# Replacing residues in a nanobody against reactive intermediate/imine deaminase

The starting design is a 123-residue nanobody (VHH) with no reliably predicted position on its target, reactive intermediate/imine deaminase. All structures and effects described here come from computation, not from experiment.

Target sequence: MKEVLFSKDAPVPIGPYSQAIKTGNLIFLSGQIGINPSTGSLFTTLEEQFHQIMKNIQAILKISNASLDSIIKTTIFITNMSEFPQINDLYKQYFTSSFPARSTVEVSKLPKSALIEIEAIAWAP

Starting nanobody: QVQLQESGGGLVQAGGSLRLSCTTSGFTISNGVLSWFRQAPGEEREFVGAIIGSPGAADYADSVKGRFTISRDNAKNTFYLQMNSLKTEDTAVYYCAAMPYGGTVAESNYQYWGQGTQVTVSS

Predicted structure:
């Protein structure tokens, strides 16, 4: 059984996708970009986009009573690999016990010309 | 022309129930976000709840969670707000709104609005 997750505190889907799908104890989150949920506009800096992405993920996980520490895998898409050290500094702020498995990939473009997109898989018994 | 029309408002005693309807014309309510907002006199309009997609996942403001339920009937191009366990602070004009092609739930992203229906909850 797959369950569609929807949080009012994250950007609503703008195409044929769900914010997340839960099946059993696994939650598969769609890739998030740094859109301000109050305005619908993308933040302009990498740091702002990163923080907003994590807020979006957190809001979606909360629907299933999960937290950022429930994340077991992230995939980070970026448009400029030279920003990798800054991304590591931002990333480590969001996990309290152990870090998820992670991939980081440079891509030529992201939706709405975003600088970064993060998708996640979480475990929520 | 896209139009939204609320109905079902009225006077109800605290603890009671009321069901609002929002009928749409000029578009099909299938892939957008359909929402209820409310505005008490002298207050800013506040988000009540939204319903998306199929099979219609919904989320609500904390103040109404567990008491209010949004549903829809795609065949009638209508969506509903079922309000249970009403409180005097639920007194407001209730608006339905639609965002046919995505965005955040921020008020500014809703292209279509109804004219509102008054709900008054007496003690």

Each trial alters the parent sequence, meaning the best design so far. Replacements are always in the nanobody, whose binding loops are CDR1, CDR2 and CDR3. Numbering is sequential along each chain.

## Trial 1: Pro55 to Met, Tyr101 to Gln, Gly103 to Tyr

Does the variant with Met55, Gln101 and Tyr103 retain less predicted affinity than the starting design? No, it is predicted to hold far more.

A defined pose appears. In CDR3, Tyr103 makes a backbone-to-backbone hydrogen bond with target Val12, rests against target Ile35, Gly40 and Lys112, and hydrogen-bonds to that lysine. Gln101 grazes target Ile14, while Met55 in CDR2 meets target Val4. The replacements share the credit, and all are carried forward.

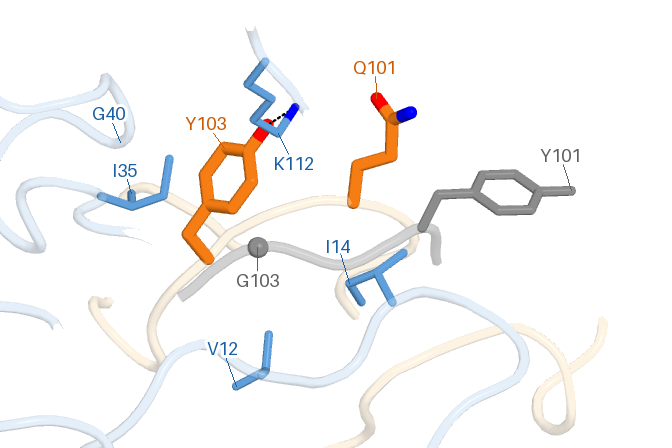
Gly103 to Tyr and Tyr101 to Gln, with old side chains gray, new ones orange, and target residues, including Val12, Ile14 and Lys112, blue. In every panel, a dashed line is a polar contact in that particular model; some don't hold up in repeat predictions, and the text doesn't count them.

## Trial 2: Val33 to Ile

Does Val33 to Ile leave modelled binding unchanged? No, predicted binding goes up.

In CDR1, Val33 lies against target Val12. Isoleucine, one carbon larger, keeps that contact and also reaches target Ile14, probably burying more nonpolar surface. Ile33 joins the parent sequence.

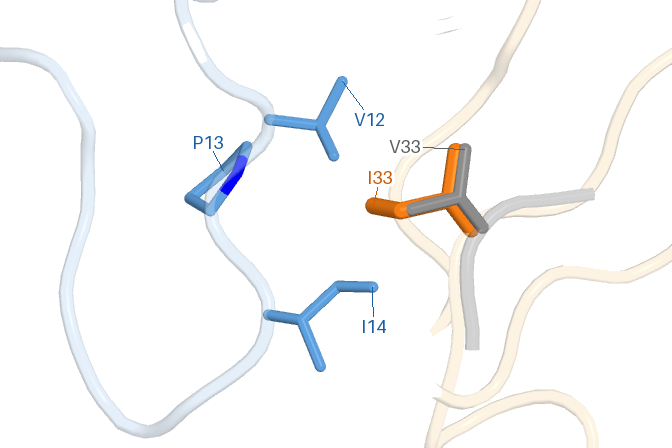
Val33 to Ile beside target Val12, Pro13 and Ile14.

## Trial 3: Gln101 to Met

Before Gln101 to Met goes on an order sheet, is it expected to hurt binding? Yes, predicted binding suffers.

Methionine only brushes target Ile14, as glutamine does, and nanobody Ile33 and Met99 both lose their packing against that residue. The greasier side chain seems to disturb its neighbours without adding anything. Gln101 stays.

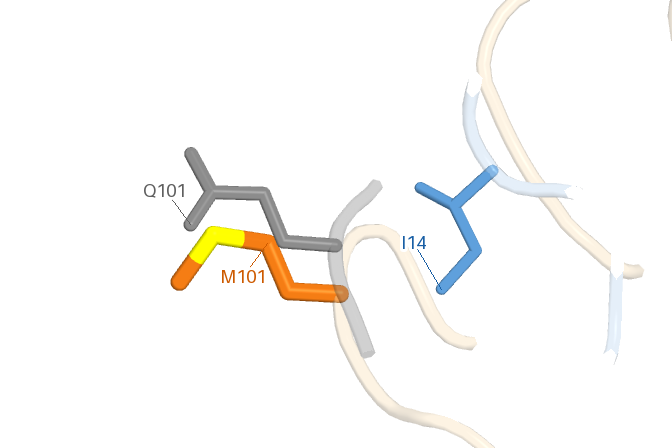
Gln101 to Met near target Ile14.

## Trial 4: Ile52 to Pro, Ala57 to Gly, Thr104 to Ala

What is the verdict on Pro52, Gly57 and Ala104: tighter, looser or the same? Much looser, by prediction.

In CDR2, Pro52 keeps target Phe6 but loses Pro13, and Gly57 only skims target Val4, where alanine packs. Ala104 in CDR3 adds target Ser38 and Thr39 to its Pro37 contact. Elsewhere, nanobody Met99 leaves target Val12 and Ile14, and nanobody Asp59 nears the like-charged target Asp9. Lost packing and repulsion may both contribute. Nothing is kept.

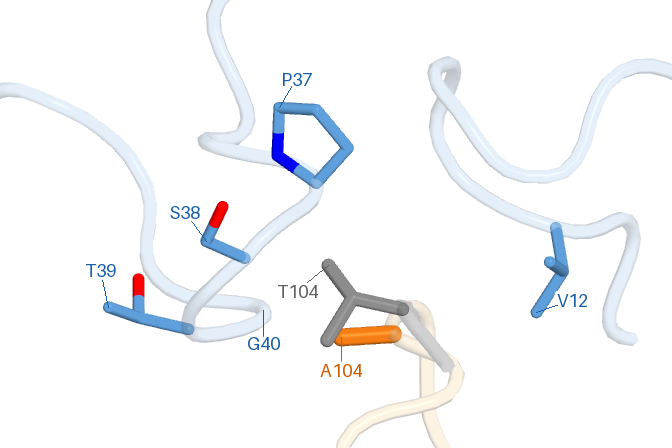
Thr104 to Ala with target Pro37, Ser38 and Thr39.

## Trial 5: Asp59 to Gly, Gln101 to Ser, Gly102 to Ala

Do Gly59, Ser101 and Ala102 compromise predicted binding relative to the parent sequence? Yes, severely.

The nanobody can no longer be placed with confidence. In the parent sequence, Asp59 of CDR2 lies along target Phe6, Ser7 and Lys8 and hydrogen-bonds to the Lys8 backbone, whereas Gln101 and Gly102 hardly reach the target. Losing Asp59 is a plausible cause, though it is not isolated here. All three replacements are dropped.

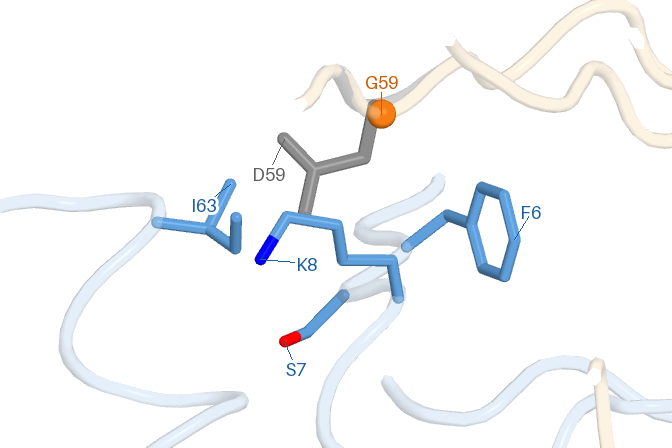
Asp59 to Gly, with the variant laid onto the earlier pose beside target Phe6, Ser7 and Lys8.

## Trial 6: Met99 to Ala, Pro100 to Arg

In what direction, if any, would Met99 to Ala and Pro100 to Arg move binding? Upward, according to the prediction.

Met99 gives up its packing on target Val12 and Ile14, Pro100 its faint touch on Ile14, and neither new CDR3 residue holds a steady contact. Nanobody Tyr103 gains target Pro11 and Ile14, while nanobody Ile33, Ala50 and Ile52 lose target Ile14, Phe6 and Pro13, respectively. The benefit may be indirect, with the loop seating Tyr103 better. Both replacements are kept.

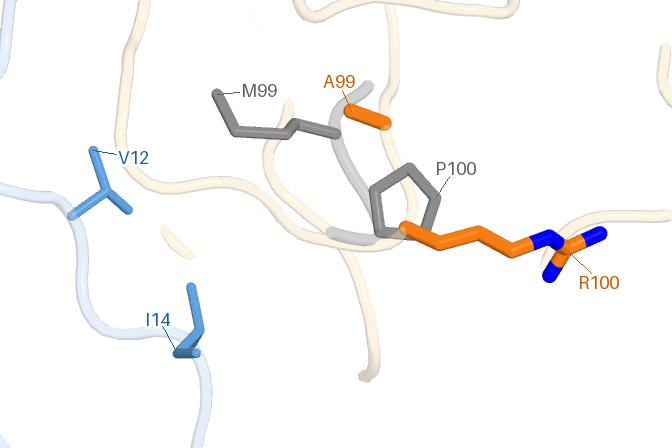
Met99 to Ala and Pro100 to Arg near target Val12 and Ile14.

## Trial 7: Asp59 to Lys

Does the Asp59 to Lys variant retain less computed affinity than the parent sequence? Yes, far less.

Aspartate contacts target Phe6 and Lys8 and bonds to the Lys8 backbone; with lysine, no dependable pose remains. A long, positive side chain cannot accept a hydrogen bond as aspartate can, and may be repelled by target Lys8. Asp59 stays.

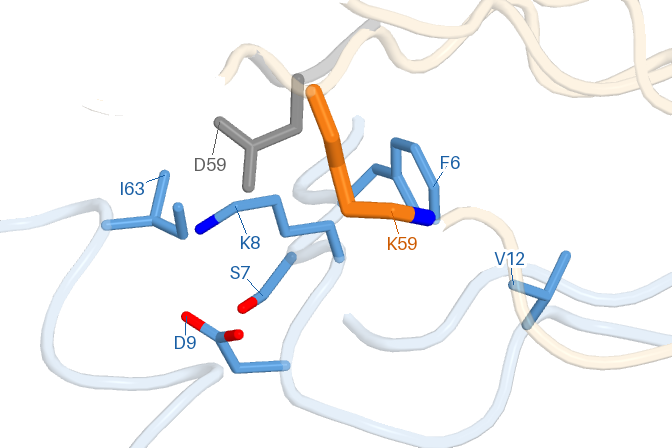
Asp59 to Lys, with the variant laid onto the earlier pose near target Phe6, Lys8 and Asp9.

## Trial 8: Asp59 to Thr, Thr104 to His

Do Thr59 and His104 leave modelled binding unchanged? No, predicted binding goes down sharply.

Thr59 preserves the contacts with target Phe6 and Lys8 and bonds to both backbones. His104 leans on target Ser38 and Thr39 but lacks threonine's hydrogen bonds to the backbone of target Pro37 and Ser38. That loss may outweigh the packing gained by nanobody Ile52, Ala57 and Val105, although either replacement could be responsible. Neither is kept.

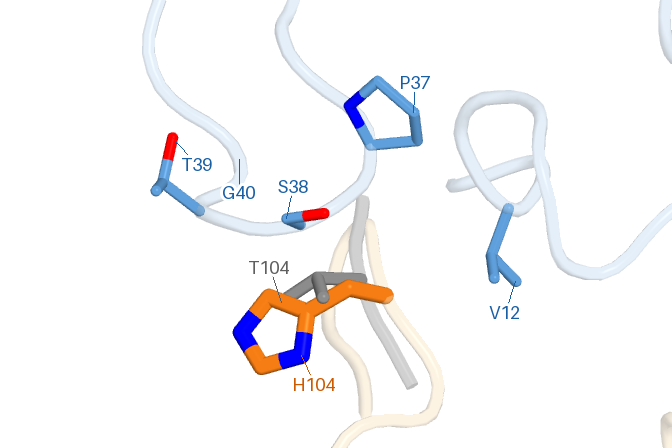
Thr104 to His beside target Pro37, Ser38 and Thr39.

## Trial 9: Ala57 to Phe, Asp59 to Ser

Before ordering Phe57 with Ser59, should we expect them to hurt binding? Yes, predicted binding suffers badly.

Phe57 spreads from target Phe6 onto Val4 and Pro13, but Ser59 only grazes target Lys8 and loses the backbone hydrogen bond. Nanobody Phe47 also leaves that lysine, and Tyr103 leaves target Ile14. Added aromatic packing apparently cannot offset these losses. The parent sequence stands.

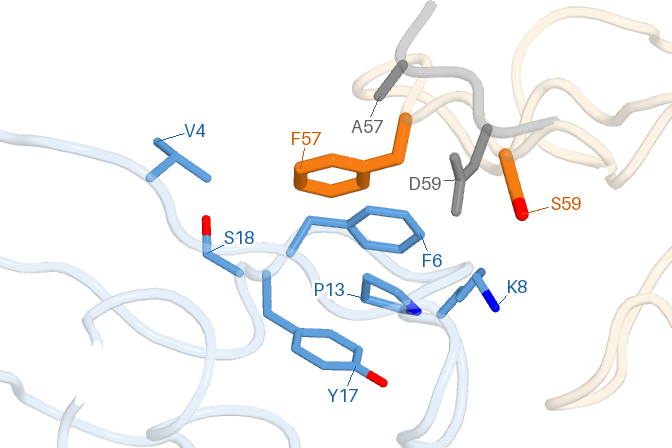
Ala57 to Phe and Asp59 to Ser, with the old binder laid onto the new pose near target Val4, Phe6, Lys8 and Pro13.

## Trial 10: Ile33 to Tyr, Tyr103 to Asn

Do Tyr33 and Asn103 make binding tighter, looser or the same? Far looser, as modelled.

No convincing pose emerges. Tyrosine may be too bulky where Ile33 meets target Val12, and the small, polar asparagine is unlikely to cover target Pro11, Ile14 and Ile35 as Tyr103 does. The two effects cannot be separated, and both replacements are discarded.

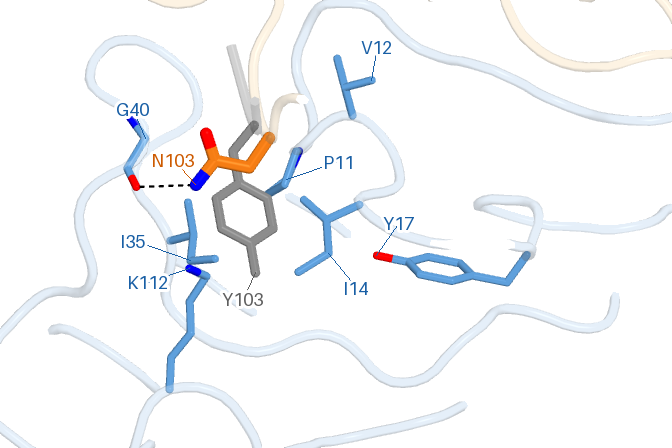
Tyr103 to Asn with target Pro11, Ile14, Ile35 and Lys112.

## Trial 11: Thr104 to His

Does Thr104 to His alone compromise predicted binding? Yes, greatly.

The nanobody has no settled placement even with Asp59 intact, so histidine is enough to cause a large setback. Its ring probably cannot reproduce the close fit of threonine's hydroxyl to the backbone of target Pro37 and Ser38. Thr104 stays.

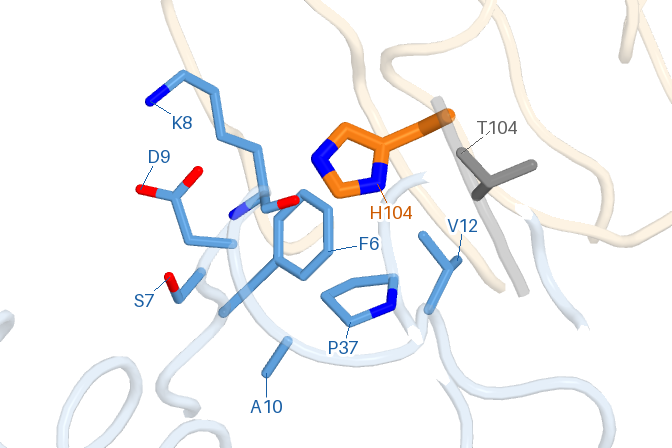
Thr104 to His, with the variant laid onto the earlier pose and target Lys8, Val12 and Pro37 among the residues drawn.

## Trial 12: Met55 to Pro, Gln101 to Tyr, Tyr103 to Gly

Which way, if any, would restoring Pro55, Tyr101 and Gly103 move binding? Steeply downward, in the prediction.

Reversing the first trial leaves the pose uncertain again, despite the later gains. Met55 and Gln101 touch the target only lightly in the parent sequence, so the broadly packed Tyr103 looks like the largest loss, though this trial cannot prove it. The reversal is not kept.

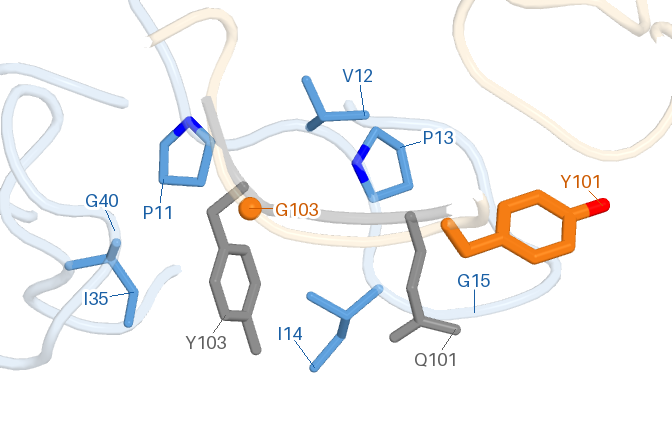
Tyr103 to Gly and Gln101 to Tyr near target Pro11, Val12, Ile14 and Ile35.

## Trial 13: Thr104 to Asn

Does the Thr104 to Asn variant retain less predicted affinity than the parent sequence? Yes, it retains less.

Asparagine keeps the hydrogen bond to the backbone of target Pro37 but not Ser38, and nanobody Tyr103 slips off target Pro11. A compact polar group seems to do part of threonine's job, consistent with a milder loss than histidine's. Thr104 remains.

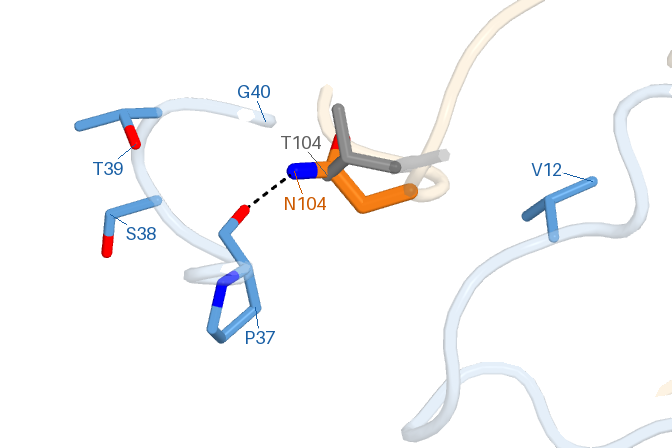
Thr104 to Asn beside target Pro37 and Ser38.

## Trial 14: Asp59 to Gln, Tyr103 to Glu

Do Gln59 and Glu103 leave computed binding unchanged? No, predicted binding falls a long way.

The nanobody adopts a different pose. Gln59 moves to target Val4 and the Lys2 backbone. Glu103 contacts target Leu5, forms a salt bridge with target Lys22 and bonds to target Ser64, but sits near the like-charged target Glu3. These new contacts appear to be a poor exchange for the old ones. Neither replacement is kept.

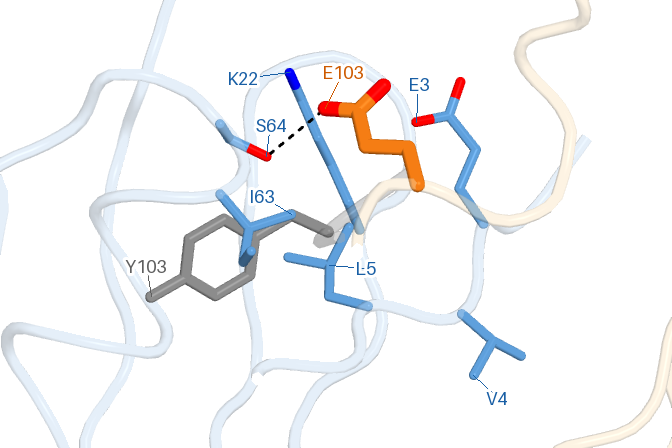
Tyr103 to Glu, with the old binder laid onto the new pose near target Glu3, Leu5, Lys22 and Ser64.

## Trial 15: Ile52 to Leu

Before Ile52 to Leu is ordered, is it expected to hurt binding? No, it is predicted to help.

Ile52 contacts only target Phe6, whereas leucine also reaches target Pro13. The two side chains are equal in size but branch at different carbons, so the gain probably comes from shape. Leu52 joins the parent sequence.

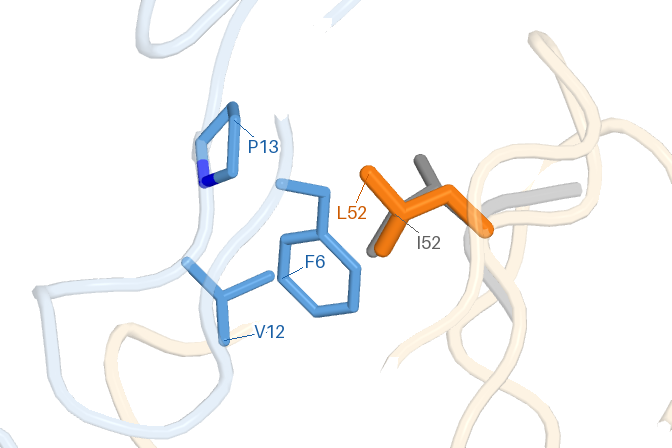
Ile52 to Leu with target Phe6, Val12 and Pro13.

## Trial 16: Tyr103 to Ala

What is the verdict on Tyr103 to Ala: tighter, looser or the same? Looser, by computation.

Alanine keeps the backbone hydrogen bond with target Val12 but loses the packing on target Pro11, Ile14, Ile35, Gly40 and Lys112. This isolates the value of the tyrosine side chain, while the surviving bond may limit the damage. Tyr103 stays.

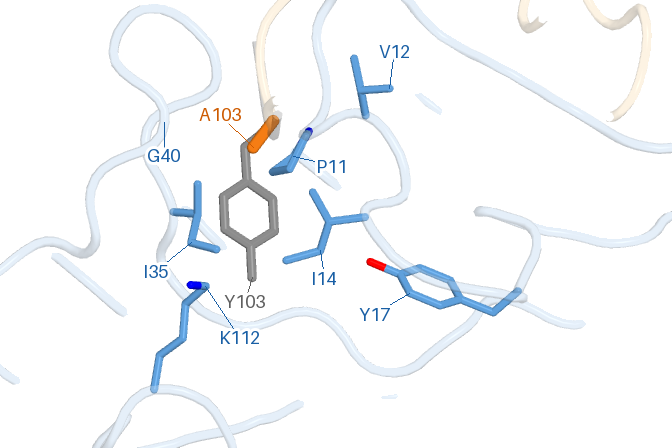
Tyr103 to Ala among target Pro11, Val12, Ile14, Ile35 and Lys112.

## Trial 17: Met55 to Thr, Tyr103 to Gln

Do Thr55 and Gln103 compromise predicted binding relative to the parent sequence? Yes, they do.

Thr55 packs against target Val4, which methionine only brushes. Gln103 keeps the backbone bond with target Val12 and contacts target Pro11, Ile14 and Ile35, but misses Gly40 and Lys112. The absent ring is a likely cause, although Thr55 may contribute. Neither is kept.

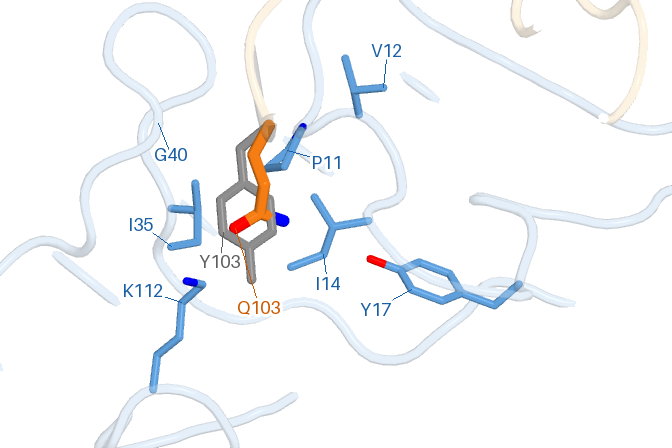
Tyr103 to Gln with target Pro11, Ile14, Ile35, Gly40 and Lys112.

## The resulting design and what the target wants

The best design comes from trial 15 and is predicted to bind far better than the start, in a confident pose. Its new residues are Ile33, Leu52, Met55, Ala99, Arg100, Gln101 and Tyr103.

Final nanobody: QVQLQESGGGLVQAGGSLRLSCTTSGFTISNGILSWFRQAPGEEREFVGAILGSMGAADYADSVKGRFTISRDNAKNTFYLQMNSLKTEDTAVYYCAAARQGYTVAESNYQYWGQGTQVTVSS

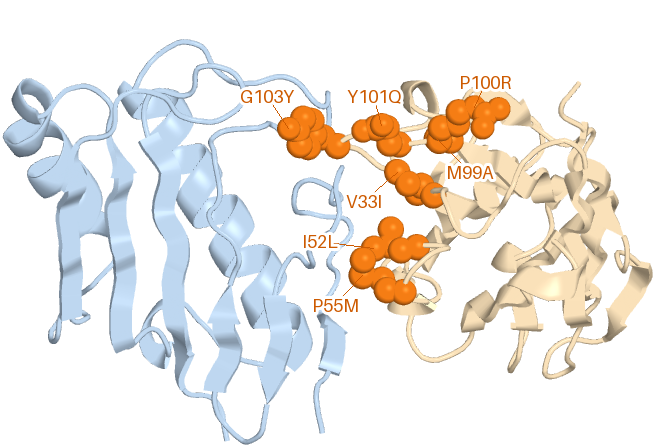
The whole final complex, with the target pale blue, the nanobody pale orange and side chains that differ from the start as orange spheres.

The predictions favor a binder that combines hydrogen bonds to the target's backbone with closely fitted nonpolar packing. At nanobody position 103 they favor tyrosine, its backbone paired with target Val12 and its side chain spanning target Pro11, Ile14, Ile35, Gly40 and Lys112. Position 104 does best with a small, polar threonine bonding to the backbone of target Pro37 and Ser38. Position 59 does best with aspartate at the backbone of target Lys8, a residue that framework Phe47 also contacts.

Around these, the predictions favor modest aliphatic side chains: Ile33 on target Val12, Leu52 on target Phe6 and Pro13, and Ala57 on target Phe6. Ala99 and Arg100 help as a pair without steady contacts of their own.

The predictions argue against lysine at 59, methionine at 101, histidine or asparagine at 104, and removing the ring at 103. They also discourage gaining new contacts at the expense of the existing hydrogen bonds to the target's backbone.